The starting design is a 67-residue helical minibinder that lays its first and third helices against the cyanophage baseplate Pam3 plug gp18 domain-containing protein, of which the sequence here may be one domain. All structures and binding outcomes below are computed predictions, not measurements.

Target sequence: MQSKKRLDGERMEAIKFNDANDIVTKVVLDNVQYRIRLTWNAVGEFWTLHLWDNDKKPLCCNLKIVPNFPLLMNHHRPGIPSGELIVLTDLEKITRSSFSNGAASLIYVTEAEFYGETV

Starting binder: PSEKEKKLLKKIIETYHKSKELLEEFQEKLKEKYGEENFERAIEKLEEESNKINENMAEFFKELMKQ

Modelled complex:
């Protein structure tokens, strides 16, 4: 059961942005389908993440992507996945090419694994 | 799933728990120094500046990750 969600969370290896500043992909988090949109802000030089449900209703908007930070930490409420979305990287700063070249990866970590007493 | 990624994730989880402890200690020191009524008033003002708080939390977390 957890390995299935981990495989879905490894979608960040399938997220490639060779020449796009804006991309939407479908993901399965906790066995529920969502849509994630990544948008590059060329002026500020950062990515933002938007989370929508499968009906394209916005759940979280304008989450600034920061390396190795639990992006949903302050946004938990009904309808939002209970775990965490994290961009894993060794980079101090994520660039426009970091997702497409594999230097940064978006993963999902379940509630039990991130917030549980034992991991 | 690489061992490097597993180690990084473990550090992220530990950093989250440490940041929570430090934030709670900071809030308790503010309550002790200013009293509970003044603390609640200060929190209300900080919530009006929520975008700055979120940016500061991310920078704080980033610094803890460097340890």
């Amino acid at each position: 059961m957890q390995s299935k969600k981990r495989l879905d969370g490894e979608r960040m290896e399938a997220i490639k942005f060779n020449d796009a500043n804006d991309i939407v992909t479908k993901v399965v988090l906790d066995n529920v389908q969502y849509r994630i949109r990544l948008t590059w802000n060329a002026v500020g030089e950062f990515w933002t993440l938007h989370l929508w449900d499968n009906d394209k209703k916005p759940l979280c908007c304008n989450l600034k992507i920061v390396p190795n930070f639990p992006l949903l930490m302050n946004h938990h409420r009904p309808g939002i996945p209970s775990g965490e979305l994290i961009v894993l990287t060794d980079l101090e700063k994520i660039t426009r090419s970091s997702f497409s070249n594999g230097a940064a990866s978006l993963i999902y970590v379940t509630e039990a694994e991130f917030y549980g007493e034992t991991v | 799933p690489s061992e490097k990624e597993k180690k990084l994730l473990k550090k992220i989880i530990e950093t989250y728990h440490k940041s929570k402890e430090l934030l709670e200690e900071f809030q308790e020191k503010l309550k002790e120094k200013y009293g509970e009524e003044n603390f609640e008033r200060a929190i209300e003002k900080l919530e009006e500046e929520s975008n700055k708080i979120n940016e500061n939390m991310a920078e704080f977390f980033k610094e803890l990750m460097k340890q």

On the binder's first helix, Leu8, Leu9, Ile12, Ile13 and Tyr16 cover a largely hydrophobic target surface that includes Ile86, Leu88, Val109, Phe114 and Tyr115. On the third, Ala58 and Phe61 meet the target loop around Phe69. Binder Lys4 and Lys66 form salt bridges with target Asp90 and Glu92, respectively. Each step modifies the best design so far, the incumbent, and is compared with it. Replaced residues always belong to the binder.

The first step makes the replacement F61L, where phenylalanine rests against target Phe69 and Pro70. In short, the prediction is far worse binding. No reliable bound arrangement emerges, perhaps because leucine cannot reproduce the fit of a flat phenyl ring against these two rings.

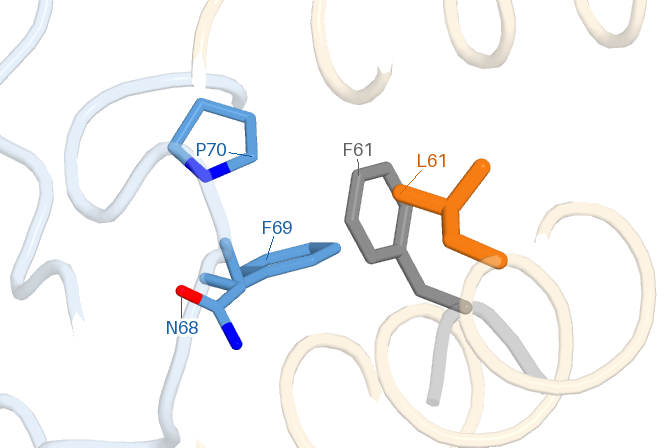
F61L beside target Asn68, Phe69 and Pro70, with the old side chain gray, the new one orange and target residues blue. Throughout, dashed lines are the polar contacts of just the one model drawn; only those that persist from model to model count as bonds in the text.

I13F and M57T alter an isoleucine lying on target Phe114 and a methionine that grazes Phe69 and Met73. What happens to predicted binding is that it goes down. The binder cannot be placed with confidence, and added bulk at one position cannot be separated from lost reach at the other.

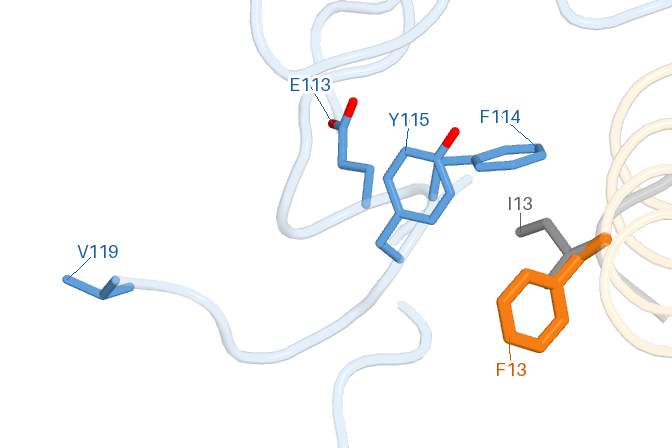
I13F near target Glu113, Phe114, Tyr115 and Val119.

I12Q and I13L replace neighboring isoleucines that both touch target Phe114, with Ile12 also meeting target Asn68 and Ile86. The effect on modelled binding is severely detrimental. The pose is uncertain; a polar amide in a hydrophobic patch is a plausible cause, though the leucine may contribute.

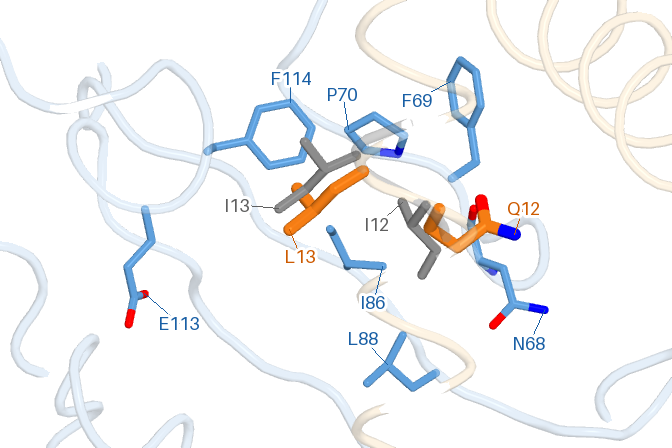
I12Q and I13L among target residues including Asn68, Ile86 and Phe114.

N56L changes a residue with no stable target partner, and A58S one that sits on target Val66 and Phe69. The pair tends to improve predicted binding, and this design becomes the incumbent. Ser58 keeps alanine's contacts and Leu56 gains none, so the interface does not explain the gain. Leucine may favor the helix more than asparagine does.

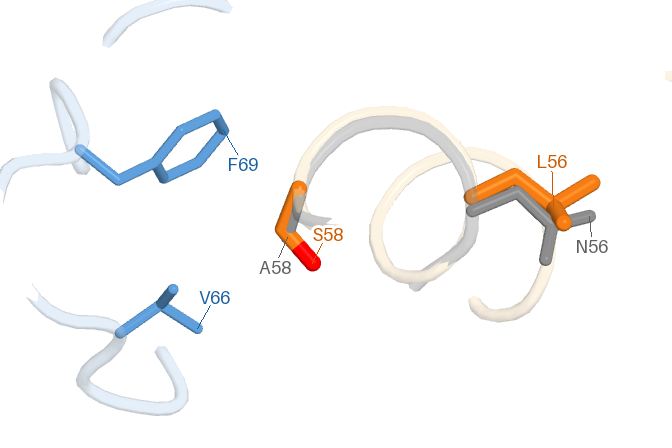
A58S and N56L with target Val66 and Phe69.

A42S and I43L fall in the second helix, where neither residue consistently touches the target at this stage. The short version is likely no change in binding. The new side chains also find no lasting partner, and neither is kept.

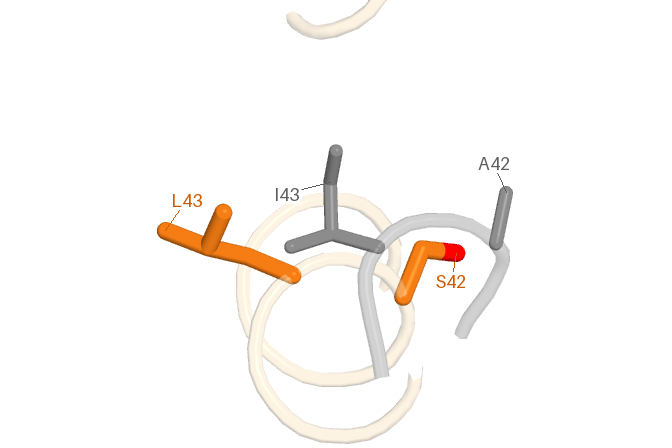
A42S and I43L, with no target residue near enough to be drawn.

E25K reverses a charge outside the interface, while F61K removes the ring lying on target Phe69 and Pro70. Predicted binding falls sharply. There is no dependable pose, and as with leucine, loss of the phenyl ring is the likely cause, although E25K is not tested alone.

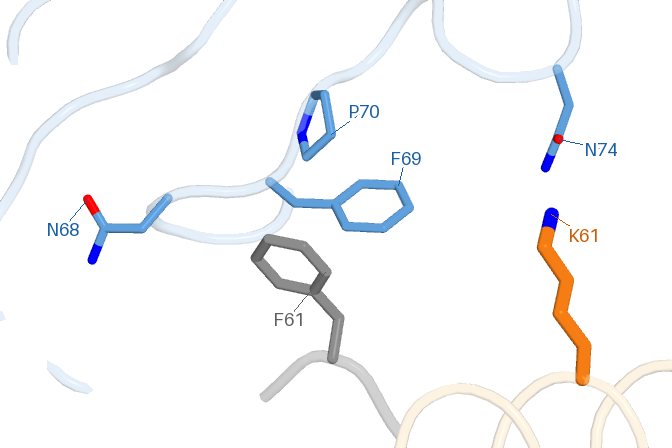
F61K laid onto the earlier design's pose, near target Asn68, Phe69, Pro70 and Asn74.

S58A removes the hydroxyl from the serine facing target Val66 and Phe69. The computed effect on binding is neutral, so the incumbent retains serine. Alanine makes the same contacts, which suggests that N56L supplied the earlier gain.

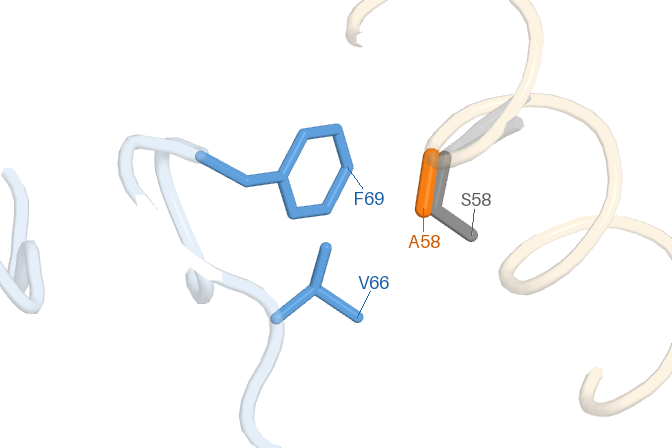
S58A against target Val66 and Phe69.

P1W replaces a proline that brushes target Arg11, and L8N a leucine touching target Asn68 and Leu88. Together they tend to worsen modelled binding. Trp1 reaches target Leu88 and Ile107, while Asn8 hydrogen-bonds to target Asn68 but leaves Leu88. These new contacts may not repay the loss of leucine's hydrophobic packing.

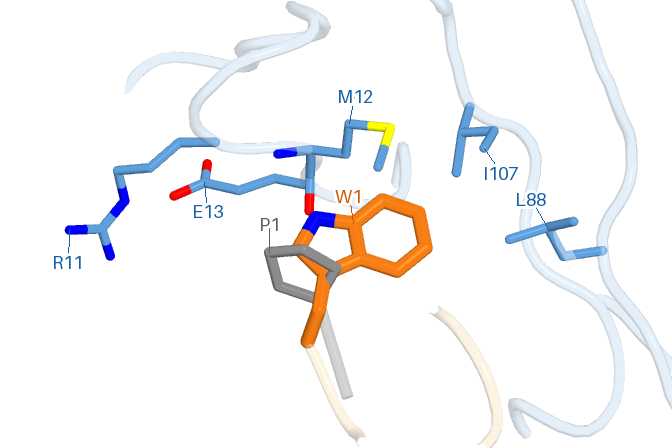
P1W near target Arg11, Met12, Glu13, Leu88 and Ile107.

L22K, at a position without a steady target partner, accompanies S58A opposite target Val66 and Phe69. In brief, better binding is expected, and both are carried forward. Neither position changes its contacts, but binder Glu5, Leu9 and Ile13 newly engage target Ser105, Ile107 and Glu113, respectively. Since S58A alone is neutral, Lys22 probably accounts for the gain, perhaps by adjusting how the first helix sits.

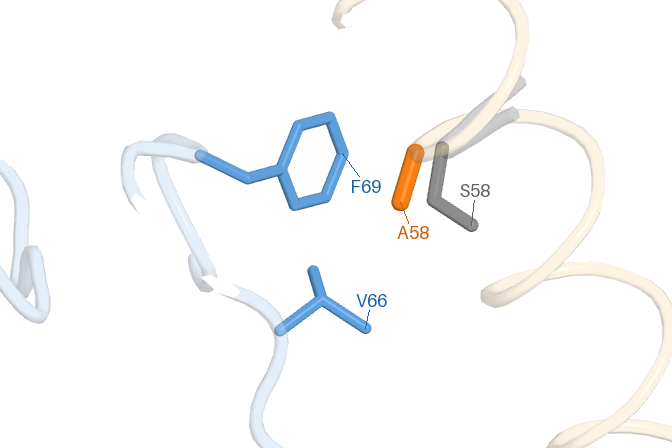
S58A beside target Val66 and Phe69.

L46Y replaces a loop leucine that touches target Cys60 and Cys61. Predicted binding goes up, and the variant becomes the incumbent. Tyr46 keeps those partners, adds target Leu63, His75 and Arg77, and hydrogen-bonds to Arg77 and the Leu59 backbone. A ring tipped with a hydroxyl appears to suit this mixed polar and nonpolar site. Elsewhere, binder Asn51 and Asn54 gain contacts while Glu5, Ile12 and Phe61 give up some packing.

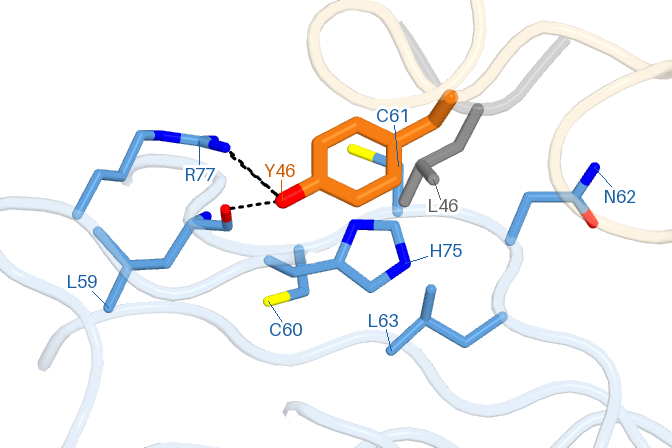
L46Y among target residues including Leu59, Cys60, Cys61, Leu63, His75 and Arg77.

H17D and A58M come next. The histidine lies on target Tyr115 and hydrogen-bonds to the backbone of Phe114 and Gly116; the alanine faces target Val66 and Phe69. The predicted effect on binding is detrimental. Asp17 trades those interactions for a salt bridge to target Arg6, while Met58 keeps alanine's partners. Either the lost hydrogen-bond donor or the added bulk could be responsible.

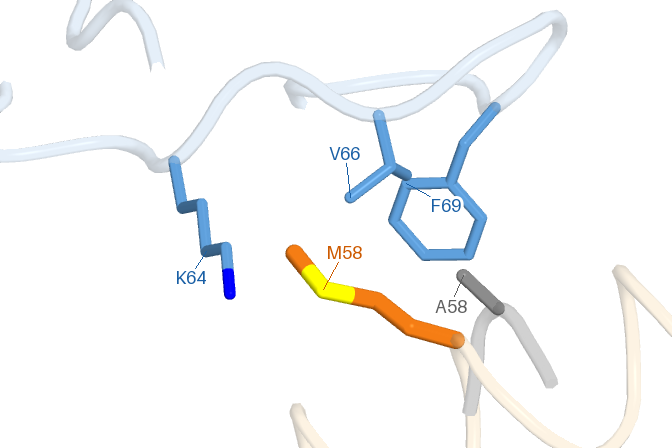
A58M near target Lys64, Val66 and Phe69.

Y16R replaces the ring touching target Met73, Phe114 and Tyr115, and F61Y adds a hydroxyl to the ring on target Phe69. This combination is predicted to worsen binding greatly. No trustworthy pose remains. Both replacements bring polarity to hydrophobic contacts, but their shares are unresolved.

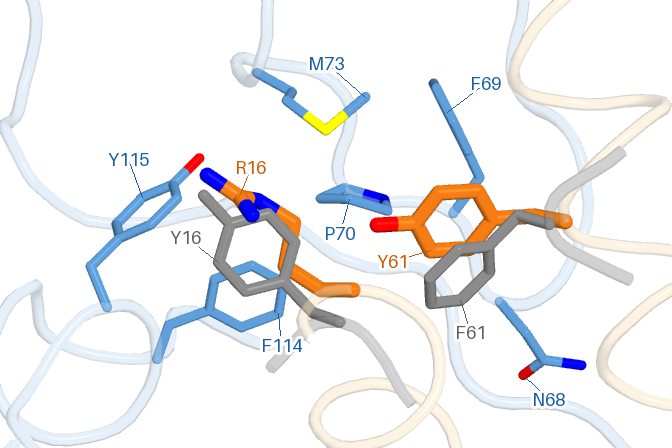
Y16R and F61Y with target residues including Phe69, Met73, Phe114 and Tyr115.

H17Q alters the histidine bonded to the target backbone, and E55R the glutamate paired with target Lys64. The short version is that binding is expected to weaken. Gln17 holds only the hydrogen bond to target Phe114, and Arg55 scarcely reaches target Lys64, whose charge it now shares. Both losses probably matter.

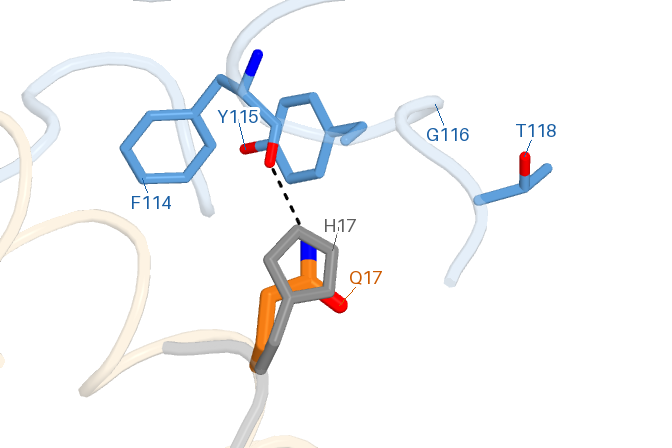
H17Q near target Phe114, Tyr115, Gly116 and Thr118.

Y16W enlarges the aromatic residue seated against target Met73, Phe114 and Tyr115. Computed binding drops steeply. Tryptophan keeps the aromatic partners but loses Met73, and binder Ile43 and Tyr46 lose hydrogen bonds. The larger ring may keep other parts of the binder from settling.

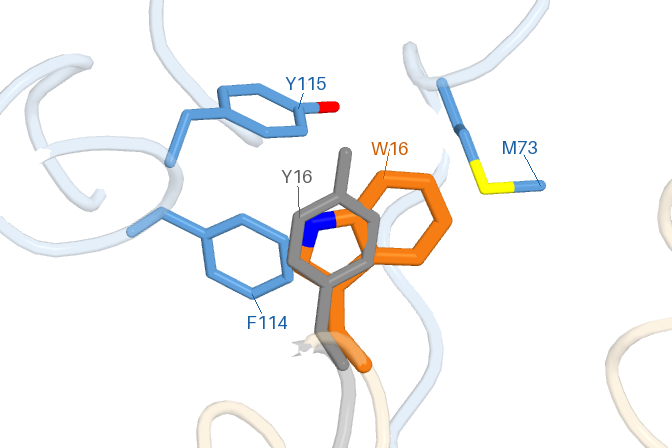
Y16W against target Met73, Phe114 and Tyr115.

L9F and A58L enlarge a leucine touching target Met12, Leu88, Ile107 and Val109 and the alanine over target Val66 and Phe69. The modelled effect on binding is unfavorable. The binder shifts, with Phe9 exchanging target Leu88 and Ile107 for Phe114 and Leu58 keeping alanine's partners. Crowding at either site could explain the movement.

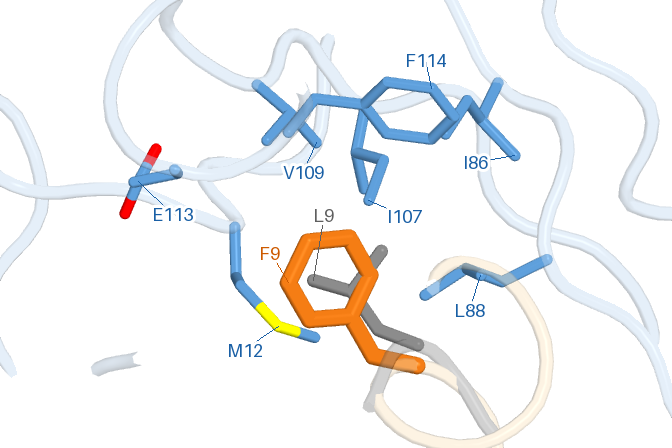
L9F among target residues including Met12, Leu88, Ile107, Val109 and Phe114.

P1M and I43A replace a proline now resting on target Met12 and an isoleucine now contacting target Asn74 and His75. The pair tends to leave predicted binding alone and is not retained. Met1 finds target Leu88, while Ala43 touches target Leu63 and His75 and forms a backbone hydrogen bond with Cys61. These gains may offset contacts lost by binder Tyr46.

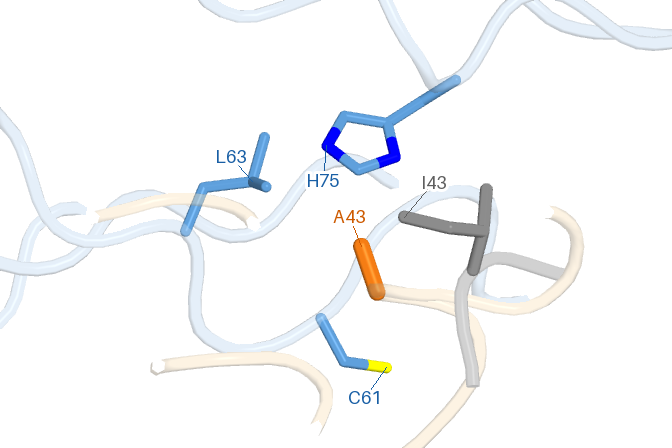
I43A near target Cys61, Leu63 and His75, with the old binder laid onto the new pose.

M57V shortens a side chain lying against target Phe69. In short, far worse binding is predicted. Valine still touches Phe69, but binder Ile43 loses its hold on target Asn74 and His75. The local contact does not explain so large a loss; valine's branching near the backbone may disturb the helix or its packing.

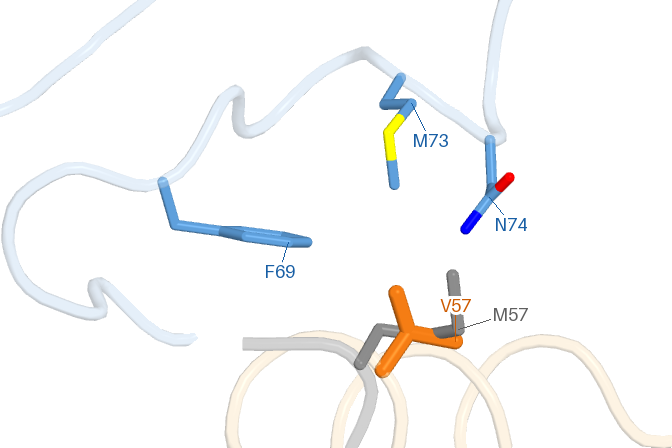
M57V near target Phe69, Met73 and Asn74.

A58L alone replaces the alanine facing target Val66 and Phe69. Expected binding goes down. Leucine keeps both partners, yet binder Glu5 and Gln27 lose hydrogen bonds to target Ser105 and Asn74, respectively. Bulk here seems to displace the binder, and could account for the earlier result with L9F.

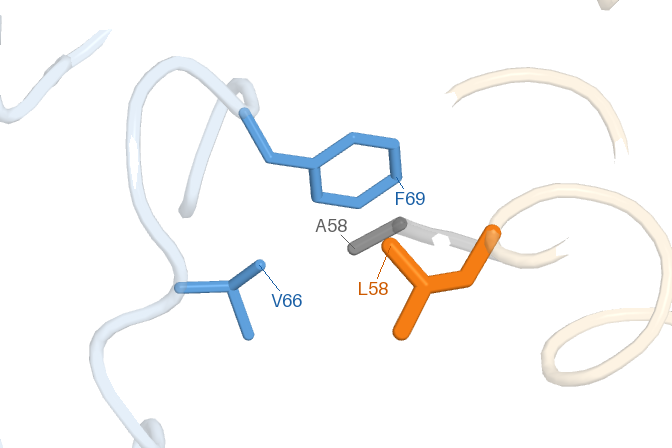
A58L against target Val66 and Phe69.

K4E and K62E reverse the charges of lysines that form salt bridges with target Asp90 and Glu92, respectively. The predicted effect on binding is strongly detrimental. Glu4 sits near the like charge of target Asp90, and Glu62 has no lasting partner. Attraction probably gives way to repulsion, though neither replacement is isolated.

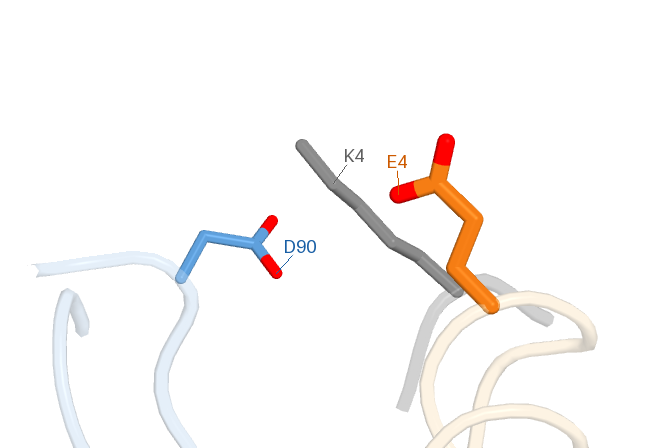
K4E beside target Asp90.

The best design overall carries L22K, L46Y and N56L, with position 58 back at alanine. It is predicted to bind far better than the starting design, through a confidently modelled interface.

Final binder: PSEKEKKLLKKIIETYHKSKEKLEEFQEKLKEKYGEENFERAIEKYEEESNKINELMAEFFKELMKQ

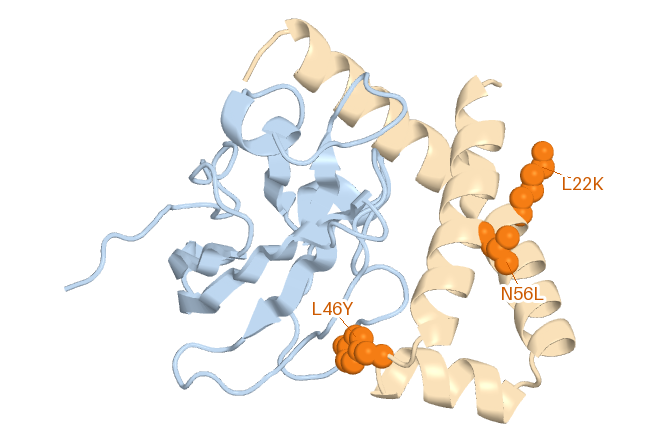
The whole final complex, with the target pale blue, the binder pale orange and side chains that differ from the start as orange spheres.

The predictions favor a first helix that presents aliphatic side chains at positions 8, 9, 12 and 13 to the target surface running from Leu88 to Phe114. Binder Tyr16 and a hydrogen-bonding His17 continue that face. Against the target's Phe69 loop, the favored binder residues are Met57, a small alanine or serine at 58, and Phe61. Tyrosine at binder position 46 adds packing and hydrogen bonds around target Leu59 and Arg77. Positive charges at 4 and 62 and a negative one at 55 complement target Asp90, Glu92 and Lys64, respectively, while binder Lys22 and Leu56 appear to help indirectly.

The clearest things to avoid in the predictions are tryptophan at 16, valine at 57, and leucine at 58 or 61. Paired replacements also argue, less directly, against placing polar groups on the hydrophobic face or reversing the charges that form salt bridges.